Editing a helical minibinder against the transcriptional repressor SmtB

The target was the transcriptional repressor SmtB, from a bioreactor metagenome.

Target sequence: MKNLNATPICGESHIDQQHEEAIRAHLPSEDAAVDAAAIFTHLSDTTRVRLLSMLAVSDMCVCEMADLLGMSQPAVSHHLRILRQCDVIRFRKWGQRTVYYLSDNEIGDMVKRLLYVVMEENKERENDGI

Starting binder sequence: SNEELREILEQALSLVQKAIEEARERGMDSEEIEQLERARDELQRALASDDLDRASQRQTIEVLFRSILLLTRVRRALAEARH

In silico complex, binder last:
């Protein structure tokens, strides 16, 4: 049985000197923080970004996404499960097929619009390549 | 376009502000609220910038993707707290 007299009080393990030193050692320099922030804005996984970009264009089943990416269906399904757990995508049944789509909530709308802006920028870069 | 990015920034800022309010109301962890407050500040700074060059657009897009990821995580945590 839990001793009620052991109710937690202030976290006095707060930052003993070794803990503070470990925290400070993990702080990036200003430049490293800018570079790391740029890297981490891409959802940390390029496959998931590609899946989101495809779903921004069209609802799809796993087989269509797997064919377009040259991946196995189980590998694609793994990434879709992660995106679904974050409520960025959802699915519906259409006959025997499971069709995935970007969520129709405010987050899904922002993802669609942001990916569209990114695709427009890439088109402009290609056109400027003269 | 910059106008579309500005509209997305305004939408993201509104959602982050609502998430802060709900997180405070529900007594969510202070570390999560601090992350939301930092995202709010980044979005406000991006909105205050009118620079049209490519580097500023990339930074704005990066801020938006970070904010979207944070929003999905926080909204999931808030849904779990509701039971």

Every structure and outcome here came from computational prediction, and none from an assay.

Variant 1. E62P+L69I changed helix 3 of the starting binder, which served as the parent sequence, the best design so far. Glu62 had grazed target Ala38 and Thr41, and Leu69 had packed against target Leu43. The edits pushed predicted binding downward and were discarded. The variant could not be placed reliably on the target. Proline lacks a backbone amide hydrogen and may have disrupted the helix, although its effect was not separated from that of isoleucine.

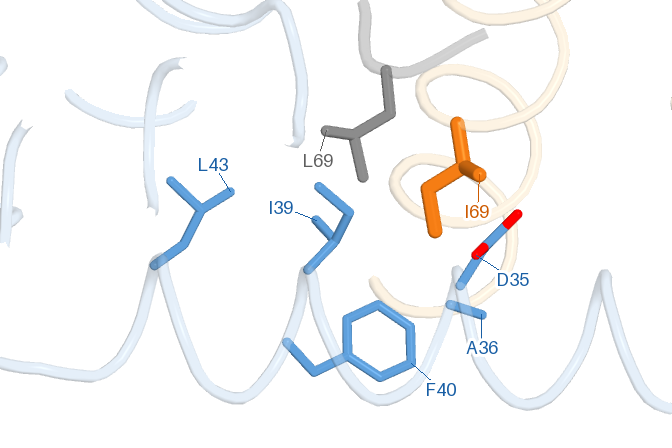
L69I near target Ile39, Phe40 and Leu43, with the old side chain in gray, the new one in orange and target residues in blue. Throughout, dashed lines are the polar contacts of just the one model drawn; only those that persist from model to model count as bonds in the text.

Variant 2. E62L+L64F replaced the lightly contacting Glu62 and also Leu64, which had rested on target Leu114. This binder was predicted to underperform the parent sequence and was dropped. Its binding position was uncertain. A rigid phenyl ring may have fitted poorly beside target Leu114, or the loss of glutamate may have mattered.

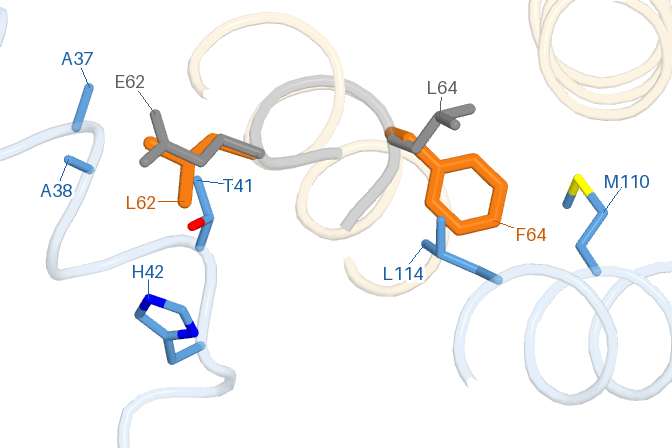
E62L+L64F laid onto the earlier design's pose, near target Thr41, His42 and Leu114.

Variant 3. E4A+L15H+L69K involved both contacting helices. In helix 1, Glu4 had brushed target Arg113 and Val117, and Leu15 had packed on target Glu106 and Met110. In helix 3, Leu69 had met target Leu43. In silico, affinity declined, and the parent sequence stayed. No dependable pose emerged. Two leucines had become polar residues, which are generally costly to bury against nonpolar surfaces.

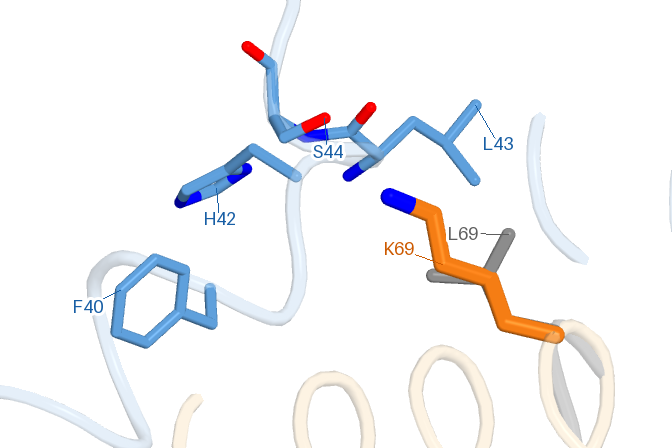
L69K laid onto the earlier design's pose, near target Phe40, His42 and Leu43.

Variant 4. S1H+R66Q+R76Y altered Ser1, at the start of the chain, and two helix 3 arginines. Ser1 and Arg66 had only skimmed target Val117 and Thr41, respectively, while Arg76 had leaned on target Gln85. Predicted binding hardly moved, and the edits were not retained. The pose was too uncertain to assign contacts, but these side chains apparently had contributed little that could not be replaced.

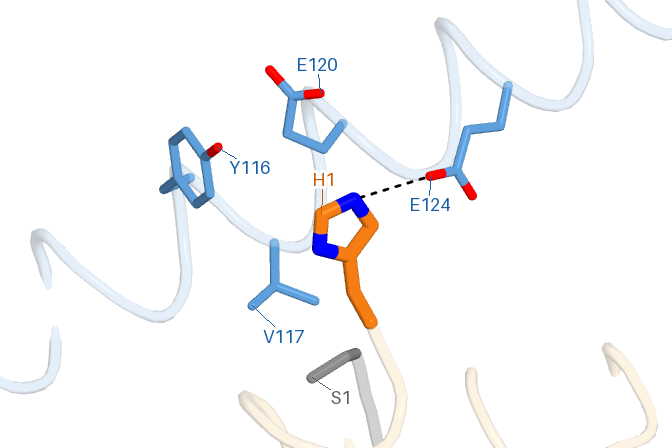
S1H near target Tyr116, Val117 and Glu120.

Variant 5. L64I+L69F exchanged the leucines that had packed on target Leu114 and Leu43, respectively. This binder matched the parent sequence in modelled binding and did not replace it. Its placement was unresolved. Both positions remained hydrophobic, which may explain why the pair was tolerated.

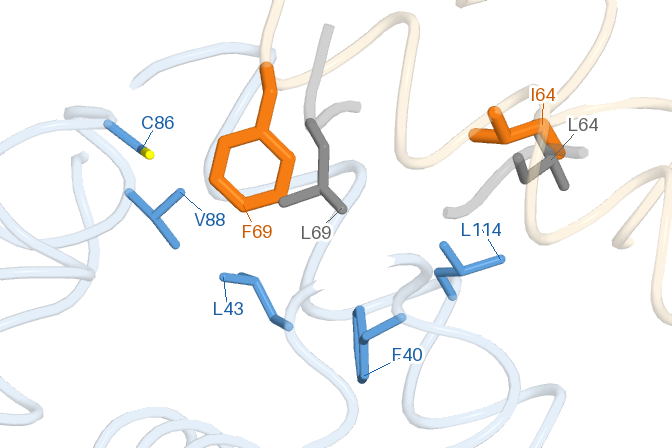
L64I+L69F near target Phe40, Leu43, Cys86 and Leu114.

Variant 6. E7K+I61V reversed the charge of Glu7, which had formed a salt bridge with target Arg113, and shortened Ile61, which had packed on target Leu114 and Val118. Computed affinity was on par with the parent sequence, which was kept. Lys7 only grazed the target arginine, whereas Val61 preserved both hydrophobic contacts. The salt bridge therefore seemed dispensable, as exposed ion pairs often are.

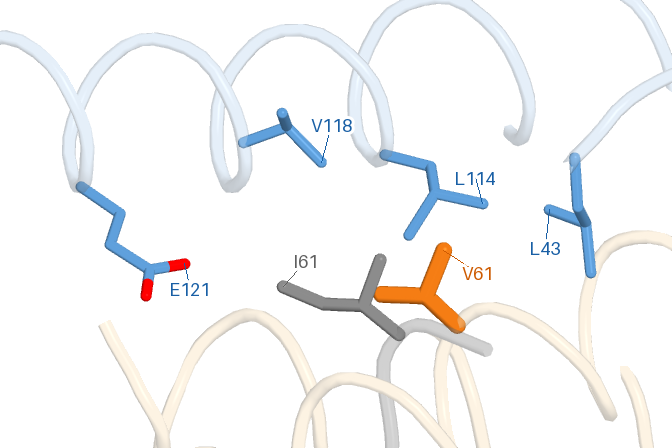
I61V near target Leu114, Val118 and Glu121.

Variant 7. E62K+F65Y changed Glu62, at the edge of target Ala38 and Thr41, and Phe65, which had lain against target Leu114. The pair lowered predicted binding and was set aside. No trustworthy pose was obtained. Tyrosine may have brought a hydroxyl into nonpolar surroundings. However, every variant replacing Glu62 had now lost ground, so that edit was equally suspect.

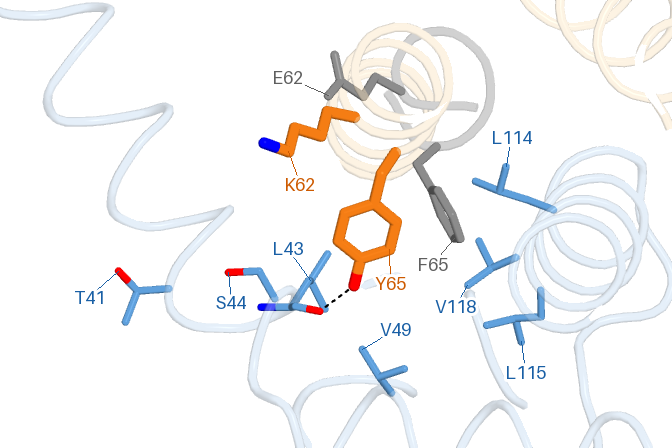
E62K+F65Y near target Thr41, Leu43, Leu114 and Leu115.

Variant 8. F65L+L71G+R76H made three helix 3 residues smaller. Phe65 had packed on target Leu114, Leu71 had lightly touched target Ile107 and Met110, and Arg76 had rested on target Gln85. The resulting binder was predicted to bind less well than the parent sequence and was not pursued. Its contacts could not be established. Reduced hydrophobic bulk and a helix loosened by glycine were both plausible causes.

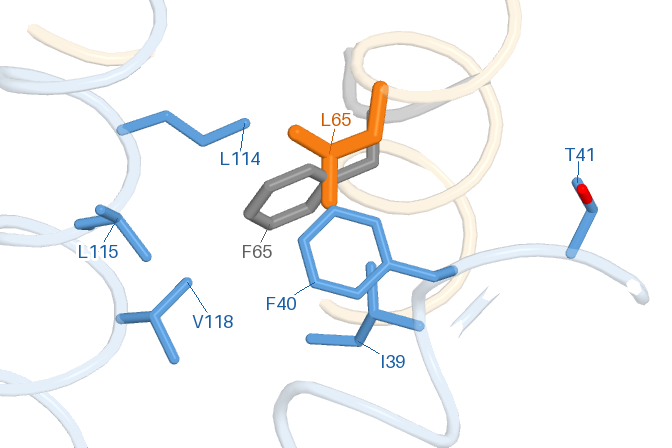
F65L near target Phe40, Leu114 and Leu115.

Variant 9. L5E+R66Q+I68S replaced Leu5, which had covered target Val117, Arg66, which had grazed target Thr41, and Ile68, which had packed on target Met110 and Val111. Modelled affinity fell, leaving the parent sequence in place. The model found no convincing arrangement. Because R66Q had been tolerated in variant 4, the polar replacements for Leu5 and Ile68 were the likelier causes.

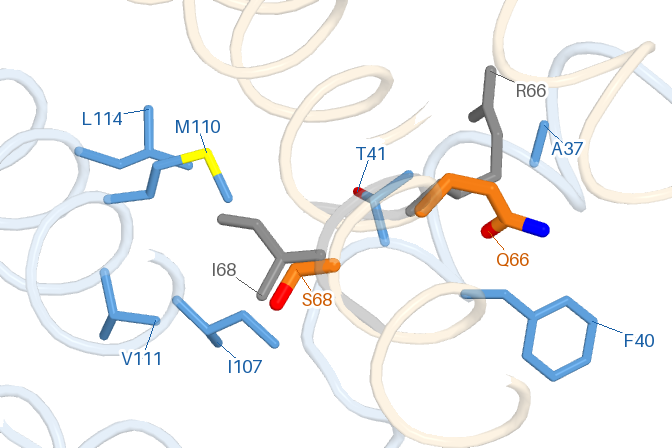
R66Q+I68S laid onto the earlier design's pose, near target Thr41, Met110 and Val111.

Variant 10. E7L+L64M removed the Glu7 salt bridge to target Arg113 and changed the leucine resting on target Leu114. These edits moved predicted binding down and were rejected. The pose was again uncertain. Since variant 6 had lost the same bridge without penalty, position 64 may have been responsible, perhaps suiting compact leucine or isoleucine better than longer methionine or phenylalanine.

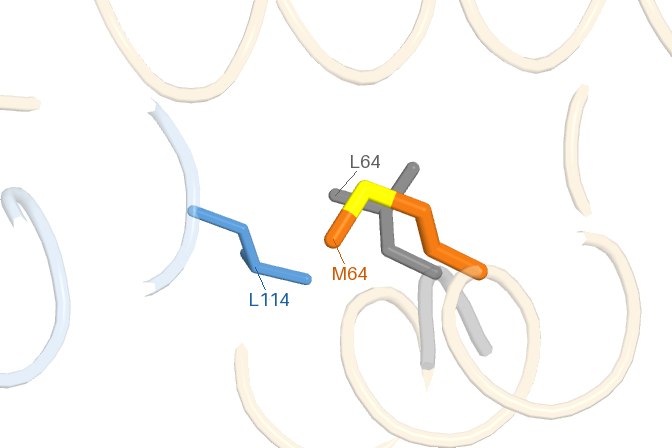
L64M laid onto the earlier design's pose, beside target Leu114.

Variant 11. K18G+R58E changed Lys18 in helix 1, which had no persistent target contact, and Arg58 in helix 3, which had sat near the like charge of target Arg125. This binder was predicted to equal the parent sequence and was not adopted. Gly18 made no stable contact, and Glu58 packed on target Ile39. Binder Ile61 and Phe65 gained contacts with target Phe40 and Leu43, respectively. Any benefit from these or from relieving repulsion may have been offset by glycine's low helix propensity.

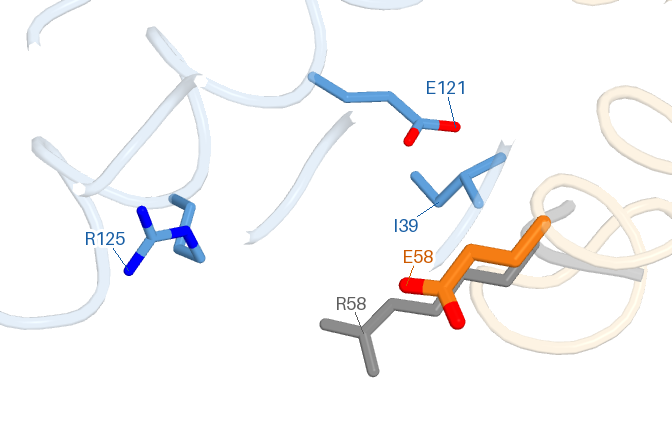
R58E near target Ile39, Glu121 and Arg125.

Variant 12. L69F+R76Q replaced the helix 3 residues that had packed on target Leu43 and Gln85, respectively. In silico, affinity improved, and this variant became the parent sequence. Phe69 held no consistent contact, and Gln76 only brushed target Gln85 and Cys86. Binder Ile68 also lost target Val111, and binder Arg75 lost target Ile107. The contacts did not explain the gain. L69F had been part of a neutral pair in variant 5, so neither edit could be credited alone.

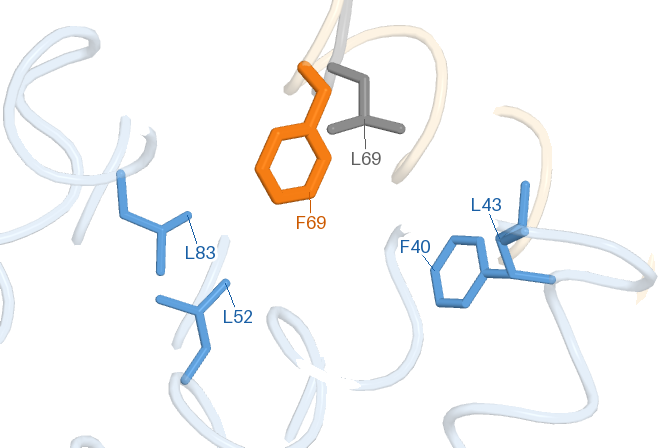
L69F near target Phe40, Leu43, Leu52 and Leu83.

Variant 13. M28L+R73F altered Met28, a loop residue without lasting target contact, and Arg73 in helix 3, which had grazed target Cys86. Predicted binding stayed about level, and the edits were not kept. Neither new side chain engaged the target steadily, which probably explained the small effect. Elsewhere, binder Arg54 gained a salt bridge with target Glu124, while binder Ile8 lost its packing on target Met110.

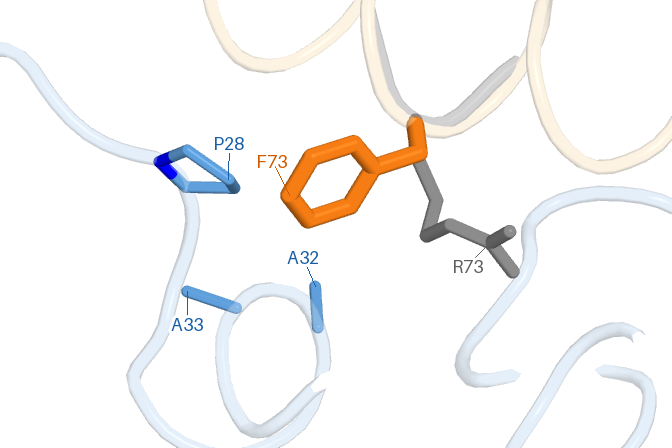
R73F with the old binder laid onto the new pose, showing target Pro28, Ala32 and Ala33.

Variant 14. E22D+T72G+R73F changed Glu22 in helix 1, which had made no regular contact, Thr72, which had packed on target Cys86 and Ile107, and Arg73, which had skimmed target Cys86. This binder far outperformed the parent sequence in predicted binding and took its place. Asp22 still made no steady contact, Gly72 lightly touched target Cys86, Asp87 and Ile107, and Phe73 packed on target Cys86. Binder Ile61 gained target Phe40, and binder Arg75 formed a salt bridge with target Glu106. R73F had brought no gain in variant 13, so removing the threonine side chain may have let the helix settle closer and engage the ring. No variant tested T72G alone.

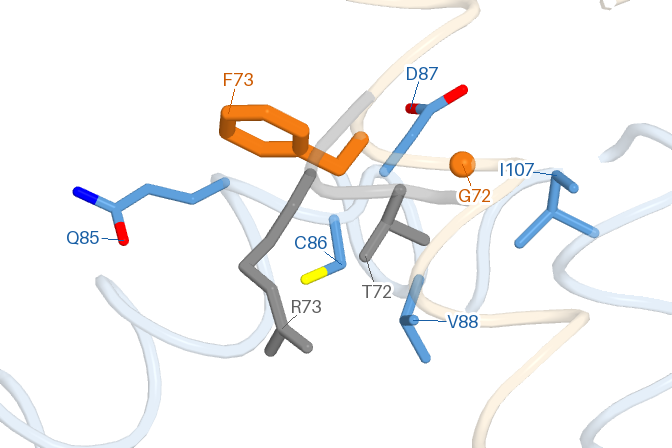
T72G+R73F near target Gln85, Cys86, Asp87 and Ile107.

Variant 15. R58K+R66Q+L71M changed three helix 3 contacts. In the new parent sequence, Arg58 had packed on target Ile39 while lying near target Arg125, Arg66 had packed on target His42, and Leu71 on target Ile107. Computed affinity declined, and the edits were discarded. Lys58 and Gln66 had no sustained contacts, and Met71 only grazed target Ile107 and Met110. Binder Leu5 and Ile61 lost target Val117 and Phe40, respectively. The arginines had apparently become useful packing surfaces in this background, although the methionine could also have contributed to the loss.

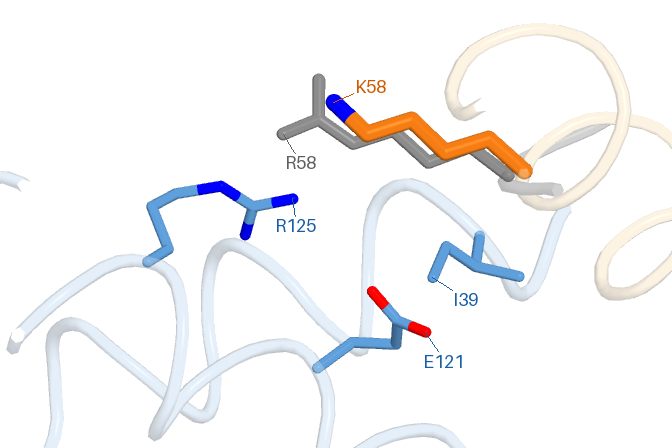
R58K near target Ile39, Glu121 and Arg125.

Variant 16. E4Y+L15P+L71Y replaced Glu4, which had formed a salt bridge with target Arg113 and packed on target Val117, Leu15, which had rested on target Glu106 and Met110, and Leu71, which had met target Ile107. The edits drove predicted binding sharply downward and were dropped. Tyr4 hydrogen-bonded to target Arg113 and packed on it and on target Tyr116 and Val117. Tyr71 hydrogen-bonded to target Glu106 and retained target Ile107, and binder Gln11 gained a hydrogen bond to target Asp109. However, Pro15 made no stable contact, and binder Leu5, Ile8 and Arg58 lost target Val117, Met110 and Ile39, respectively. Proline probably distorted helix 1, at a cost the new hydrogen bonds could not repay.

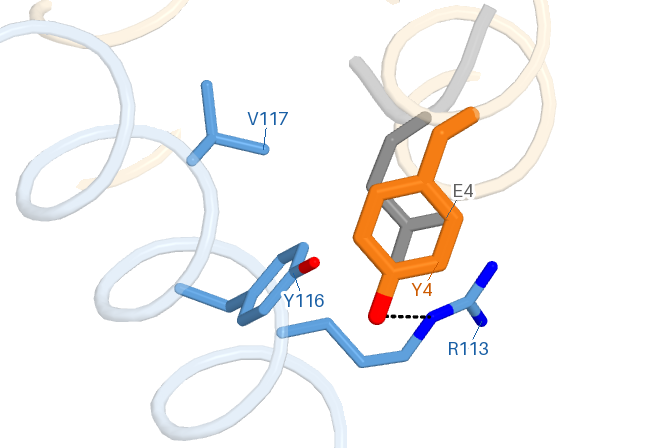
E4Y near target Arg113, Tyr116 and Val117.

Variant 17. L71N+F73I+Q76Y changed Leu71 and Phe73, which had packed on target Ile107 and Cys86, respectively, and Gln76, which had rested on target Asp87 and hydrogen-bonded to its backbone. This binder was predicted to fall far short of the parent sequence and was not retained. Asn71 scarcely reached target Ile107, Ile73 kept target Cys86, and Tyr76 packed on target Gln85 without the hydrogen bond. Binder Glu4 lost target Val117, and binder Ile61 lost target Phe40 and Leu114. Weaker anchoring at this end of helix 3 may have shifted the whole interface.

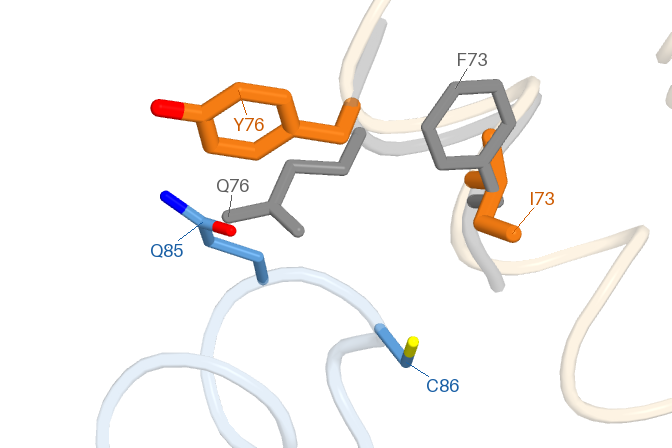
F73I+Q76Y with the old binder laid onto the new pose, near target Gln85 and Cys86.

The best design overall was variant 14, carrying E22D+L69F+T72G+R73F+R76Q. Its interface was modelled with confidence, and its predicted binding was far better than that of the starting binder.

Final binder sequence: SNEELREILEQALSLVQKAIEDARERGMDSEEIEQLERARDELQRALASDDLDRASQRQTIEVLFRSIFLLGFVRQALAEARH

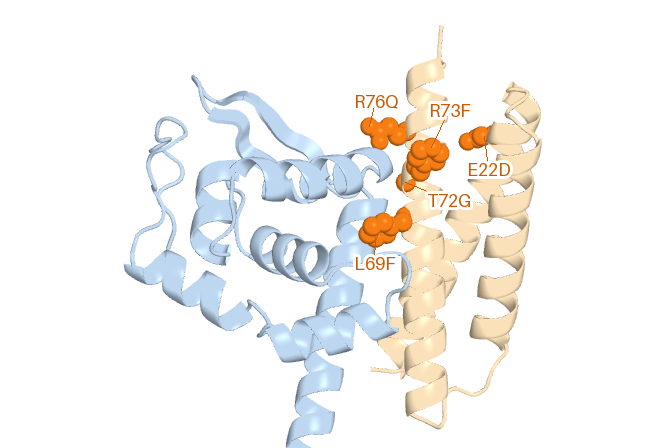
The final complex, with the target in pale blue, the binder in pale orange and side chains that differ from the start as orange spheres.

The predictions favored a continuous hydrophobic face built from binder helices 1 and 3. In helix 1, aliphatic Leu5, Ile8 and Leu15 lay along target Val117, Leu114 and Met110. In helix 3, Ile61, Leu64, Ile68 and Leu71 covered target Ile39, Phe40, Ile107, Met110, Leu114 and Val118. Aromatic rings suited binder positions 65 and 69: in the final model, Phe65 packed on target Phe40, Leu43, Leu114 and Leu115, and Phe69 on target Leu43, Leu83, Cys86 and Val88. Near target Cys86, the favored combination was glycine at binder position 72, phenylalanine at 73 and glutamine at 76, the last reaching the backbone of target Asp87.

Around this face, the final model paired binder Glu4, Arg54 and Arg75 with the opposite charges of target Arg113, Asp128 and Glu106. Binder Gln11 hydrogen-bonded to target Arg113, and the long side chains of binder Arg58, Glu62 and Arg66 packed on target Ile39 or His42. The predictions disfavored variants with proline in either helix, polar replacements for the hydrophobic contacts, or substitutions at binder Leu15, Glu62, Phe65 or Leu71. Because every variant combined edits, these preferences were inferences from combinations, not isolated effects.